# Side-chain replacements in a minibinder against peptide-methionine (R)-S-oxide reductase

The target is a eukaryotic peptide-methionine (R)-S-oxide reductase.

Target sequence: MAAPGSVQKSEEEWRAVLSPEQFRILREKGTEPKFTGEYDKVFEEGVYNCSGCGTPLYKSTTKFDSGCGWPAFYEGLPGAINRSPDPDGRRTEITCAACGGHLGHVFKGEGHKVPTDERHCVNSVSVKLVPGKSTL

Starting binder: QKPFSEMTLEERLERQEKIYKEHDEESAEFYKRLKPRIKEYVEMVEAGYPKADEYNKSGVGLNYEEKIKSMDEFIKGYKEYKKKQ

This is the structural model for those sequences.
């Protein structure tokens, strides 16, 4: 696992390696429209890596169908996810700990039947599934 | 097959309908009904309609029929909003 903050690039450097859509979401904290993302209804085995820096973020085994229109996970890999309250205090942002890429938001206490009762609501563009059984 | 990021919206919707069908038939039927609404919903989000964020936060407990009705209500509100601009 990459250390927190281990991947740092300038805005110019990020623009050179990210697609415009990736940049808008990962660096500018944009939001993907519901039901349009690649992983919304995908439950294939594997590991979801940060699409910006490649750091492993979520095992597929923590993915669940929340019905929200985005991929949902109940737990990140150890040390992979940072949390930060939004400026307005209404939501808690989740980011890749290694590069700071915006993933989406986490919601607690919604009554989901998962071990953590959390929903990490993640933009599909922010992650890349690496298929196959995980040894992590 | 081209990466999702290189697909048009129409191509993404066709791909998503197949994925939903592989999940089950009820999901396939939902997506079939969703498709004709999608362009306006995407426009609503990209235009920064003030209530788009409220819609995006909603819907977790709704069944498929209720999700369609919810989207229709927000799109209706967006159309009224546009007329006043």
């Amino acid at each position: 696992m990459a250390a927190p903050g281990s991947v740092q690039k300038s805005e110019e450097e990020w623009r050179a390696v990210l697609s415009p859509e990736q940049f808008r979401i990962l660096r500018e904290k944009g939001t993907e429209p519901k039901f349009t993302g690649e992983y919304d209804k995908v439950f294939e085995e594997g590991v979801y890596n940060c699409s910006g820096c490649g750091t492993p973020l979520y095992k597929s085994t923590t993915k669940f169908d929340s019905g929200c229109g985005w991929p949902a996970f109940y737990e990140g890999l150890p040390g992979a996810i940072n949390r930060s309250p939004d400026p307005d205090g209404r939501r808690t942002e989740i980011t890749c700990a290694a590069c700071g890429g915006h993933l989406g938001h986490v919601f607690k206490g919604e009554g989901h039947k998962v071990p953590t009762d959390e929903r990490h609501c993640v933009n599909s563009v922010s992650v890349k599934l690496v298929p196959g059984k995980s040894t992590l | 097959q081209k990466p999702f990021s290189e697909m048009t919206l129409e191509e993404r919707l066709e791909r998503q309908e197949k994925i939903y069908k592989e999940h089950d038939e009820e999901s396939a039927e939902f997506y079939k009904r969703l498709k004709p609404r999608i362009k306006e919903y995407v426009e609503m989000v990209e235009a920064g309609y003030p209530k788009a964020d409220e819609y995006n936060k909603s819907g977790v407990g709704l069944n498929y029929e209720e999700k369609i009705k919810s989207m229709d209500e927000f799109i209706k509100g967006y159309k009224e909003y546009k007329k006043k601009q």

Every binding verdict here, like every structure, comes from a computed prediction rather than a measurement.

## 1. V to Q at position 60

The variant with V to Q at position 60 is predicted to bind about as well as the starting binder, our first template. In a binder loop, V60 rests against target C68, whereas Q60 only grazes target S66, C68 and R119. Binder H23, Y64 and M71 also lose contacts, apparently at little cost. The template keeps V60.

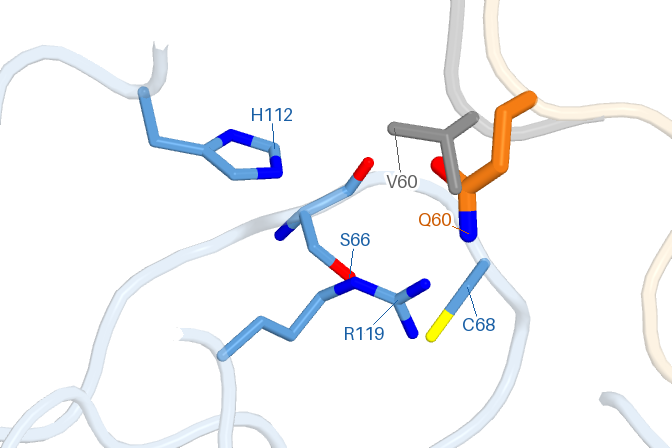
V to Q at position 60, with the old side chain gray, the new one orange, and target S66, C68, H112 and R119 blue. Here and below, any dashes link polar atoms that lie close in one sampled model; the text follows the consensus of the predictions, so the two can differ.

## 2. F to M at position 4, V to H at position 60

With F to M at position 4 and V to H at position 60, binding is expected to be poorer. Binder loop residue F4 covers target G37 and E38, but M4 reaches only E38. Binder H60 leaves target C68 for R119. Either the lost aromatic ring or an awkward histidine could be responsible, and neither replacement is kept.

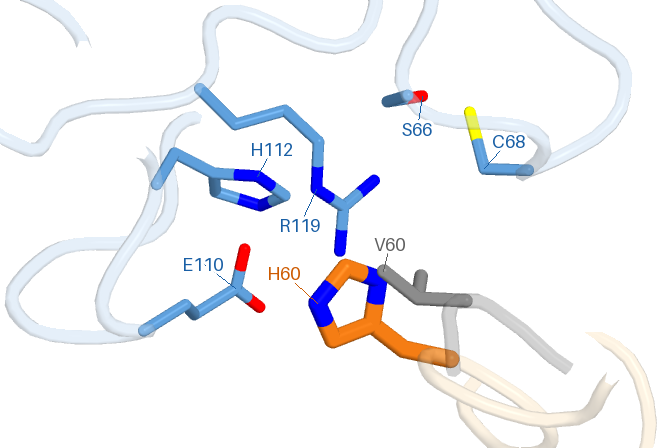
V to H at position 60, beside target S66, C68, E110, H112 and R119.

## 3. D to E at position 53

The binder is modified through D to E at position 53, and its predicted affinity holds steady. Both acids form a salt bridge from helix 3 to target R91, so the pairing seems to tolerate an extra methylene. Binder Q16 also picks up a contact with target T36. The template is unchanged.

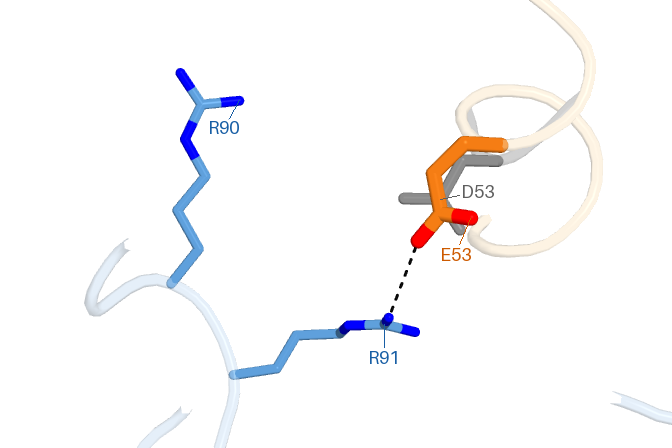
D to E at position 53, with target R90 and R91.

## 4. P to K at position 36, Y to E at position 41

For P to K at position 36 with Y to E at position 41, the computed call is no difference. Both sit in helix 2, where neither residue at binder position 36 holds a lasting contact. Binder E41 retains the tyrosine's hydrogen bond to the target K34 backbone but gives up its packing against target P33 and K34. The ring therefore looks dispensable, although the second replacement could mask a cost. Neither is carried forward.

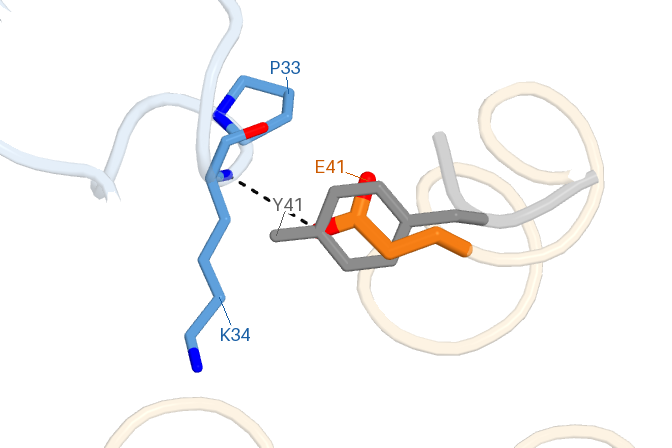
Y to E at position 41, next to target P33 and K34.

## 5. I to L at position 38, K to M at position 57

For predicted binding, I to L at position 38 together with K to M at position 57 is beneficial. Binder K57, in helix 3, holds a positive charge near target R90 and R91. M57 still lies against R91 but is neutral, which plausibly relieves repulsion.

In helix 2, L38 trades the isoleucine's contact with target T36 for a light touch on target K34 and F35, and binder V45 now meets target P33. The two contributions cannot be separated. This variant becomes the template.

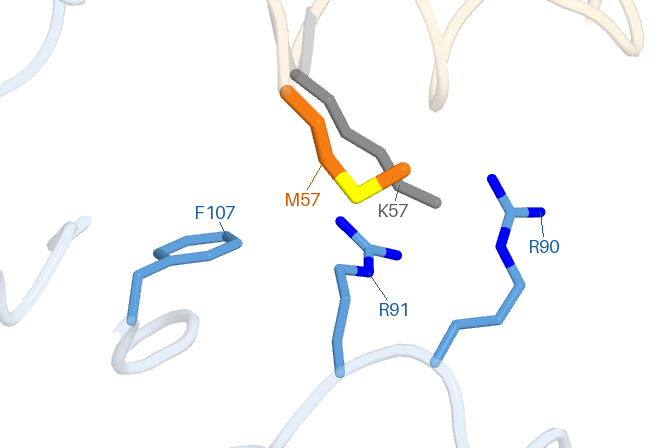
K to M at position 57, near target R90, R91 and F107.

## 6. R to V at position 12

R to V at position 12 is binding-neutral in the prediction. Binder R12, in helix 1, forms a salt bridge with target E21, while V12 leans on target T36 instead. Either the bridge is worth little, as is common when water competes for the charges, or the new packing offsets its loss. The template keeps R12.

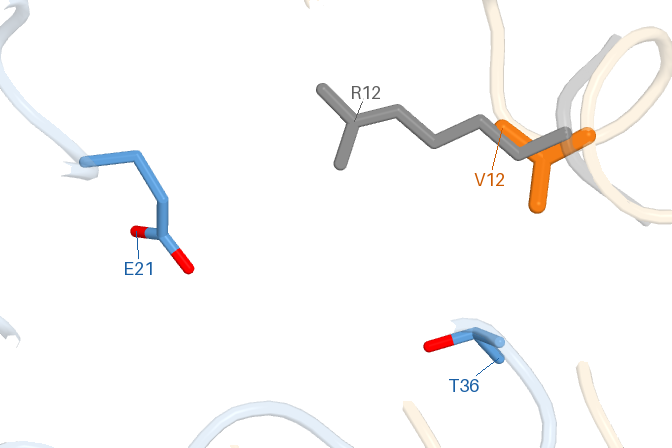
R to V at position 12, with target E21 and T36.

## 7. I to L at position 19, H to S at position 23

The variant with I to L at position 19 and H to S at position 23 is predicted to bind about as well as the template. Both original helix 1 residues lie against target K41. Leucine preserves that contact, while the short serine hardly reaches it, suggesting that the histidine contributes little. Neither replacement is adopted.

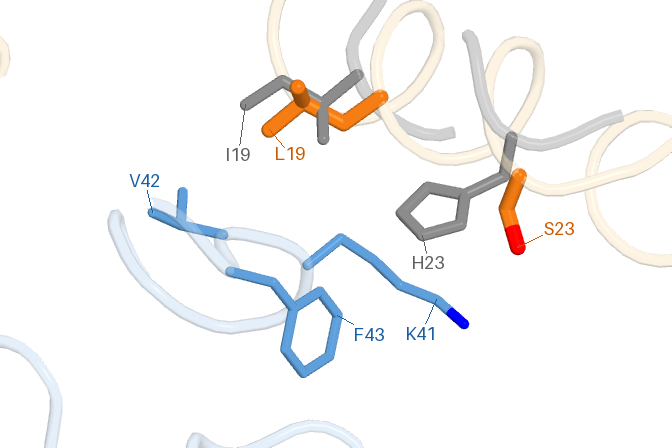
I to L at position 19 and H to S at position 23, beside target K41, V42 and F43.

## 8. V to Y at position 42, V to W at position 45

If V to Y at position 42 and V to W at position 45 are made, binding is expected to be far poorer. Both helix 2 valines sit against target P33. The aromatics keep that contact and W45 adds target T31, while binder Y41 loses its hydrogen bond to the target K34 backbone.

A likely reading is that two large rings crowd a spot that suits small side chains, so touching more of the target does not mean fitting it better. The valines stay.

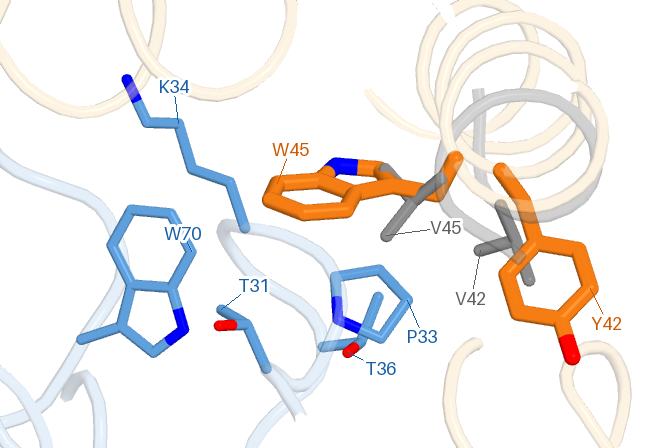
V to Y at position 42 and V to W at position 45, among target T31, P33, K34, T36 and W70.

## 9. S to D at position 58

With S to D at position 58, the binder's modelled affinity holds steady. This loop residue hydrogen-bonds to target K34 through its own backbone, which either amino acid can do. The added negative charge forms no salt bridge with that lysine, which may explain why nothing is gained. S58 remains.

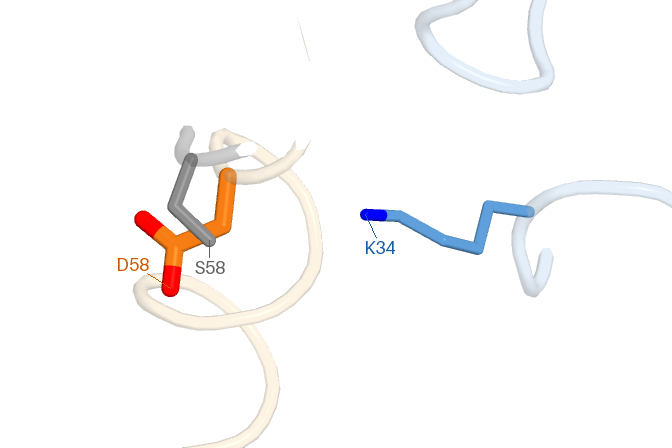
S to D at position 58, beside target K34.

## 10. R to H at position 12, E to Q at position 54

For R to H at position 12 with E to Q at position 54, the predicted call is worse. Binder H12 loses the salt bridge to target E21 and only skims T36. In helix 3, Q54 loses the glutamate's faint contact with target R90, and binder V45 also comes away from target P33.

Valine at position 12 drops the same bridge without penalty, so that loss alone is a poor explanation. Removing an acid near the target's arginines may matter, but the contacts do not settle it. The template stands.

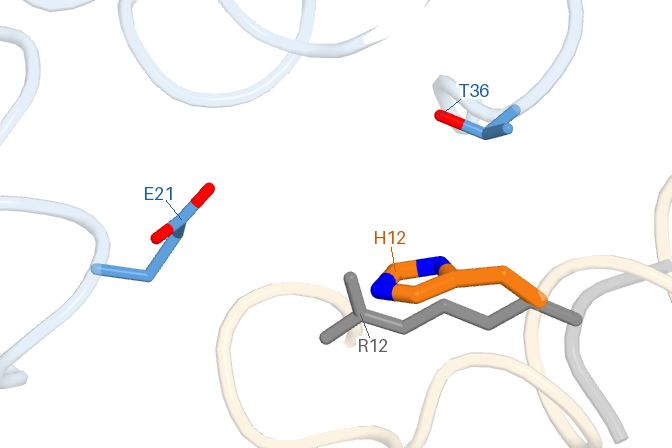
R to H at position 12, with target E21 and T36.

## 11. F to L at position 30

For computed binding, F to L at position 30 is harmful. Binder F30, in helix 2, presses against target F35, whereas L30 makes no lasting contact with the target. Leucine is still hydrophobic but presumably lacks the ring's reach and broad face. Binder L38 gains a contact with F35, without making up the difference. F30 is retained.

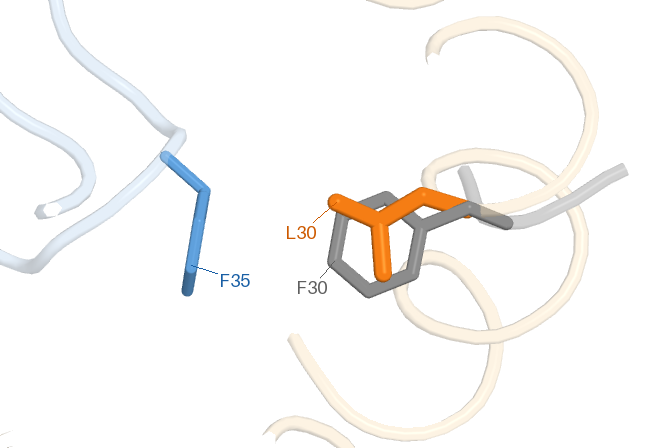
F to L at position 30, next to target F35.

## 12. F to H at position 4, Q to M at position 16

F to H at position 4 plus Q to M at position 16 is predicted to be binding-neutral. Binder H4 keeps the packing against target G37 and E38 and adds hydrogen bonds to the backbone of target T36 and E38. In helix 1, M16 exchanges the glutamine's hydrogen bond to the G37 backbone for packing along target T36 to E38. Gains and losses may cancel, and the template is unchanged.

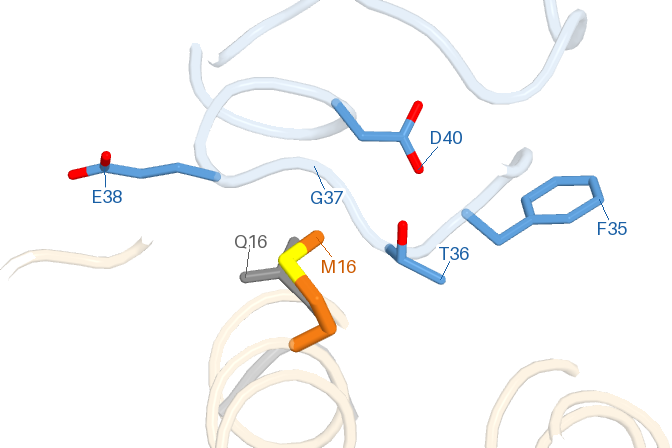
Q to M at position 16, along target F35, T36, G37, E38 and D40.

## 13. Q to N at position 16, D to E at position 53

The variant with Q to N at position 16 and D to E at position 53 is predicted to bind better. Binder Q16 hydrogen-bonds to the backbone of target G37, while the shorter N16 bonds to the backbone of both F35 and G37. Binder E53 keeps the bridge to target R91, and binder R15 and L38 gain contacts with target E38 and F35, respectively.

Since E53 alone is neutral on an earlier template, the asparagine is the likelier cause, though it is not tested alone. Both replacements enter the template.

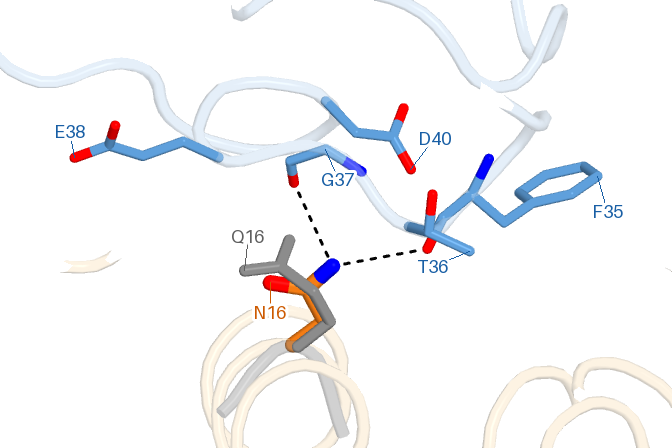
Q to N at position 16, along target F35, T36, G37, E38 and D40.

## 14. Y to Q at position 20

If Y to Q at position 20 is made, predicted binding is far poorer. From helix 1, binder Y20 hydrogen-bonds to target D40 and lies against both D40 and K41. The variant cannot be placed reliably on the target, so its contacts are unknown. A flexible glutamine probably cannot replace a ring that both supplies packing surface and positions a hydroxyl. Y20 stays.

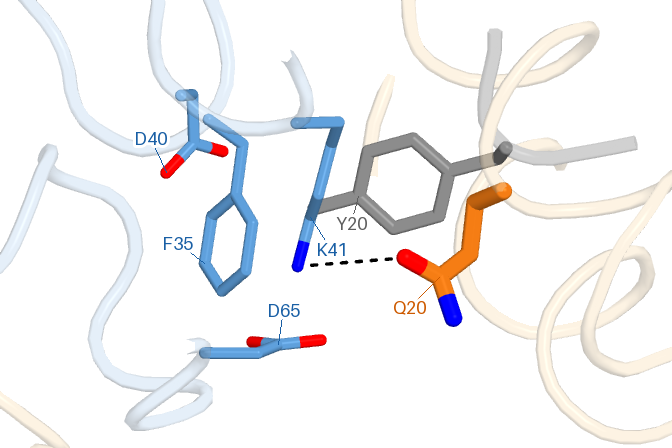
Y to Q at position 20, with target F35, D40, K41 and D65.

## 15. V to M at position 60, K to R at position 67

The binder is modified through V to M at position 60 and K to R at position 67, and its expected affinity holds steady. Binder M60 touches target C68 but loses the contact that valine makes with target R119 in this template. In helix 4, R67 preserves the hydrogen bond to the target G67 backbone, though its charge comes close to the similarly positive target K34. Binder Y41 also loses its hydrogen bond. Neither replacement is kept.

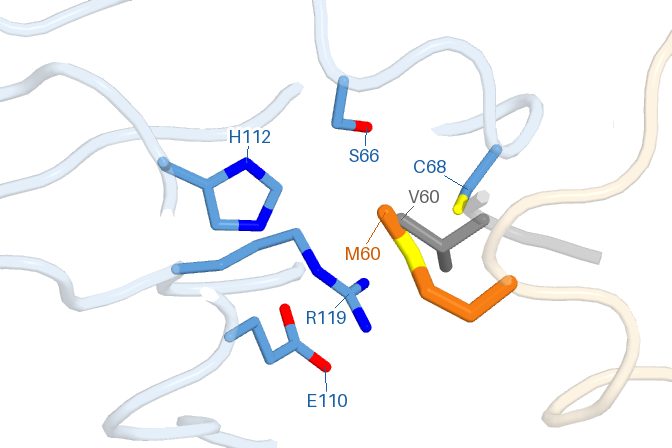
V to M at position 60, beside target S66, C68, E110, H112 and R119.

## 16. Y to D at position 20, S to W at position 58

For Y to D at position 20 with S to W at position 58, the computed call is worse. Binder D20 gains a salt bridge with target K41 but no longer engages target D40, whose charge it shares. Binder W58 loses the backbone hydrogen bond to target K34 and merely brushes it, and the bridge from binder R12 to target E21 disappears. Losing the tyrosine probably hurts, as in variant 14, but the bulky tryptophan may contribute. The template stands.

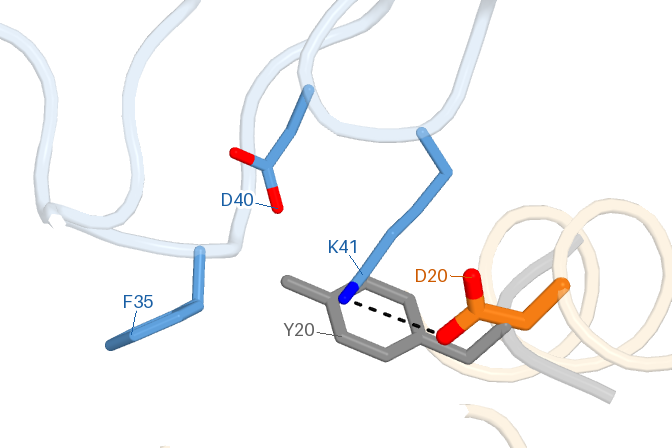
Y to D at position 20, with target F35, D40 and K41.

## 17. Y to T at position 41

For predicted binding, Y to T at position 41 is beneficial. Binder Y41 lies against target P33 and K34 and hydrogen-bonds to the K34 backbone, whereas T41 has no persistent target contact. Meanwhile, binder S58 gains another hydrogen bond to K34.

Removing the ring may let that lysine settle against the binder loop. Glutamate also removes the ring in variant 4, with no gain, but it still reaches K34 and comes with another replacement on a different template, so the explanation is tentative. T41 joins the template.

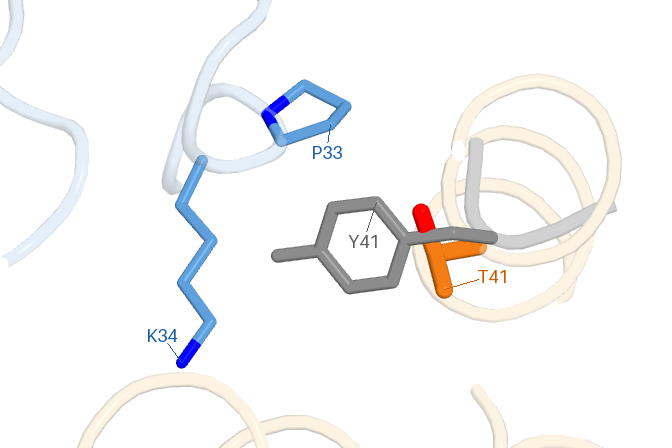
Y to T at position 41, next to target P33 and K34.

## What this target wants from a binder

Variant 17 ranks best overall and is predicted to bind far better than the start, with a confidently modelled interface. It carries N16, L38, T41, E53 and M57.

Final binder: QKPFSEMTLEERLERNEKIYKEHDEESAEFYKRLKPRLKETVEMVEAGYPKAEEYNMSGVGLNYEEKIKSMDEFIKGYKEYKKKQ

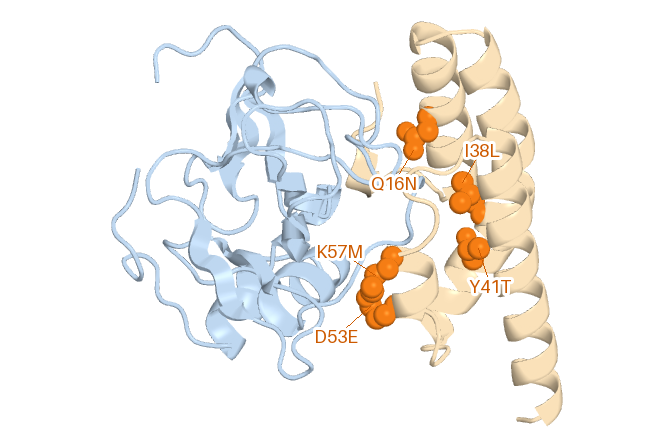
The whole final complex, with the target pale blue, the binder pale orange, and side chains that differ from the start as orange spheres.

The predictions favor a binder built around the target's loop stretch from P33 to K41. The clearest needs are two binder aromatics: tyrosine at position 20 for target D40 and K41, and phenylalanine at position 30 for target F35. A short amide at binder position 16 appears to suit the backbone of that stretch. Near target P33, the favored binder side chains are compact, with threonine at 41 and valines at 42 and 45.

Facing target R90 and R91, the predictions favor an acid at binder position 53 and a neutral methionine at 57, the latter tested only alongside leucine at 38. Binder positions 12, 19, 23, 58, 60 and 67 each tolerate at least one alternative.

They argue against giving up binder Y20 or F30, against placing large aromatics at both 42 and 45, and, more tentatively, against putting positive charge beside target R90 and R91.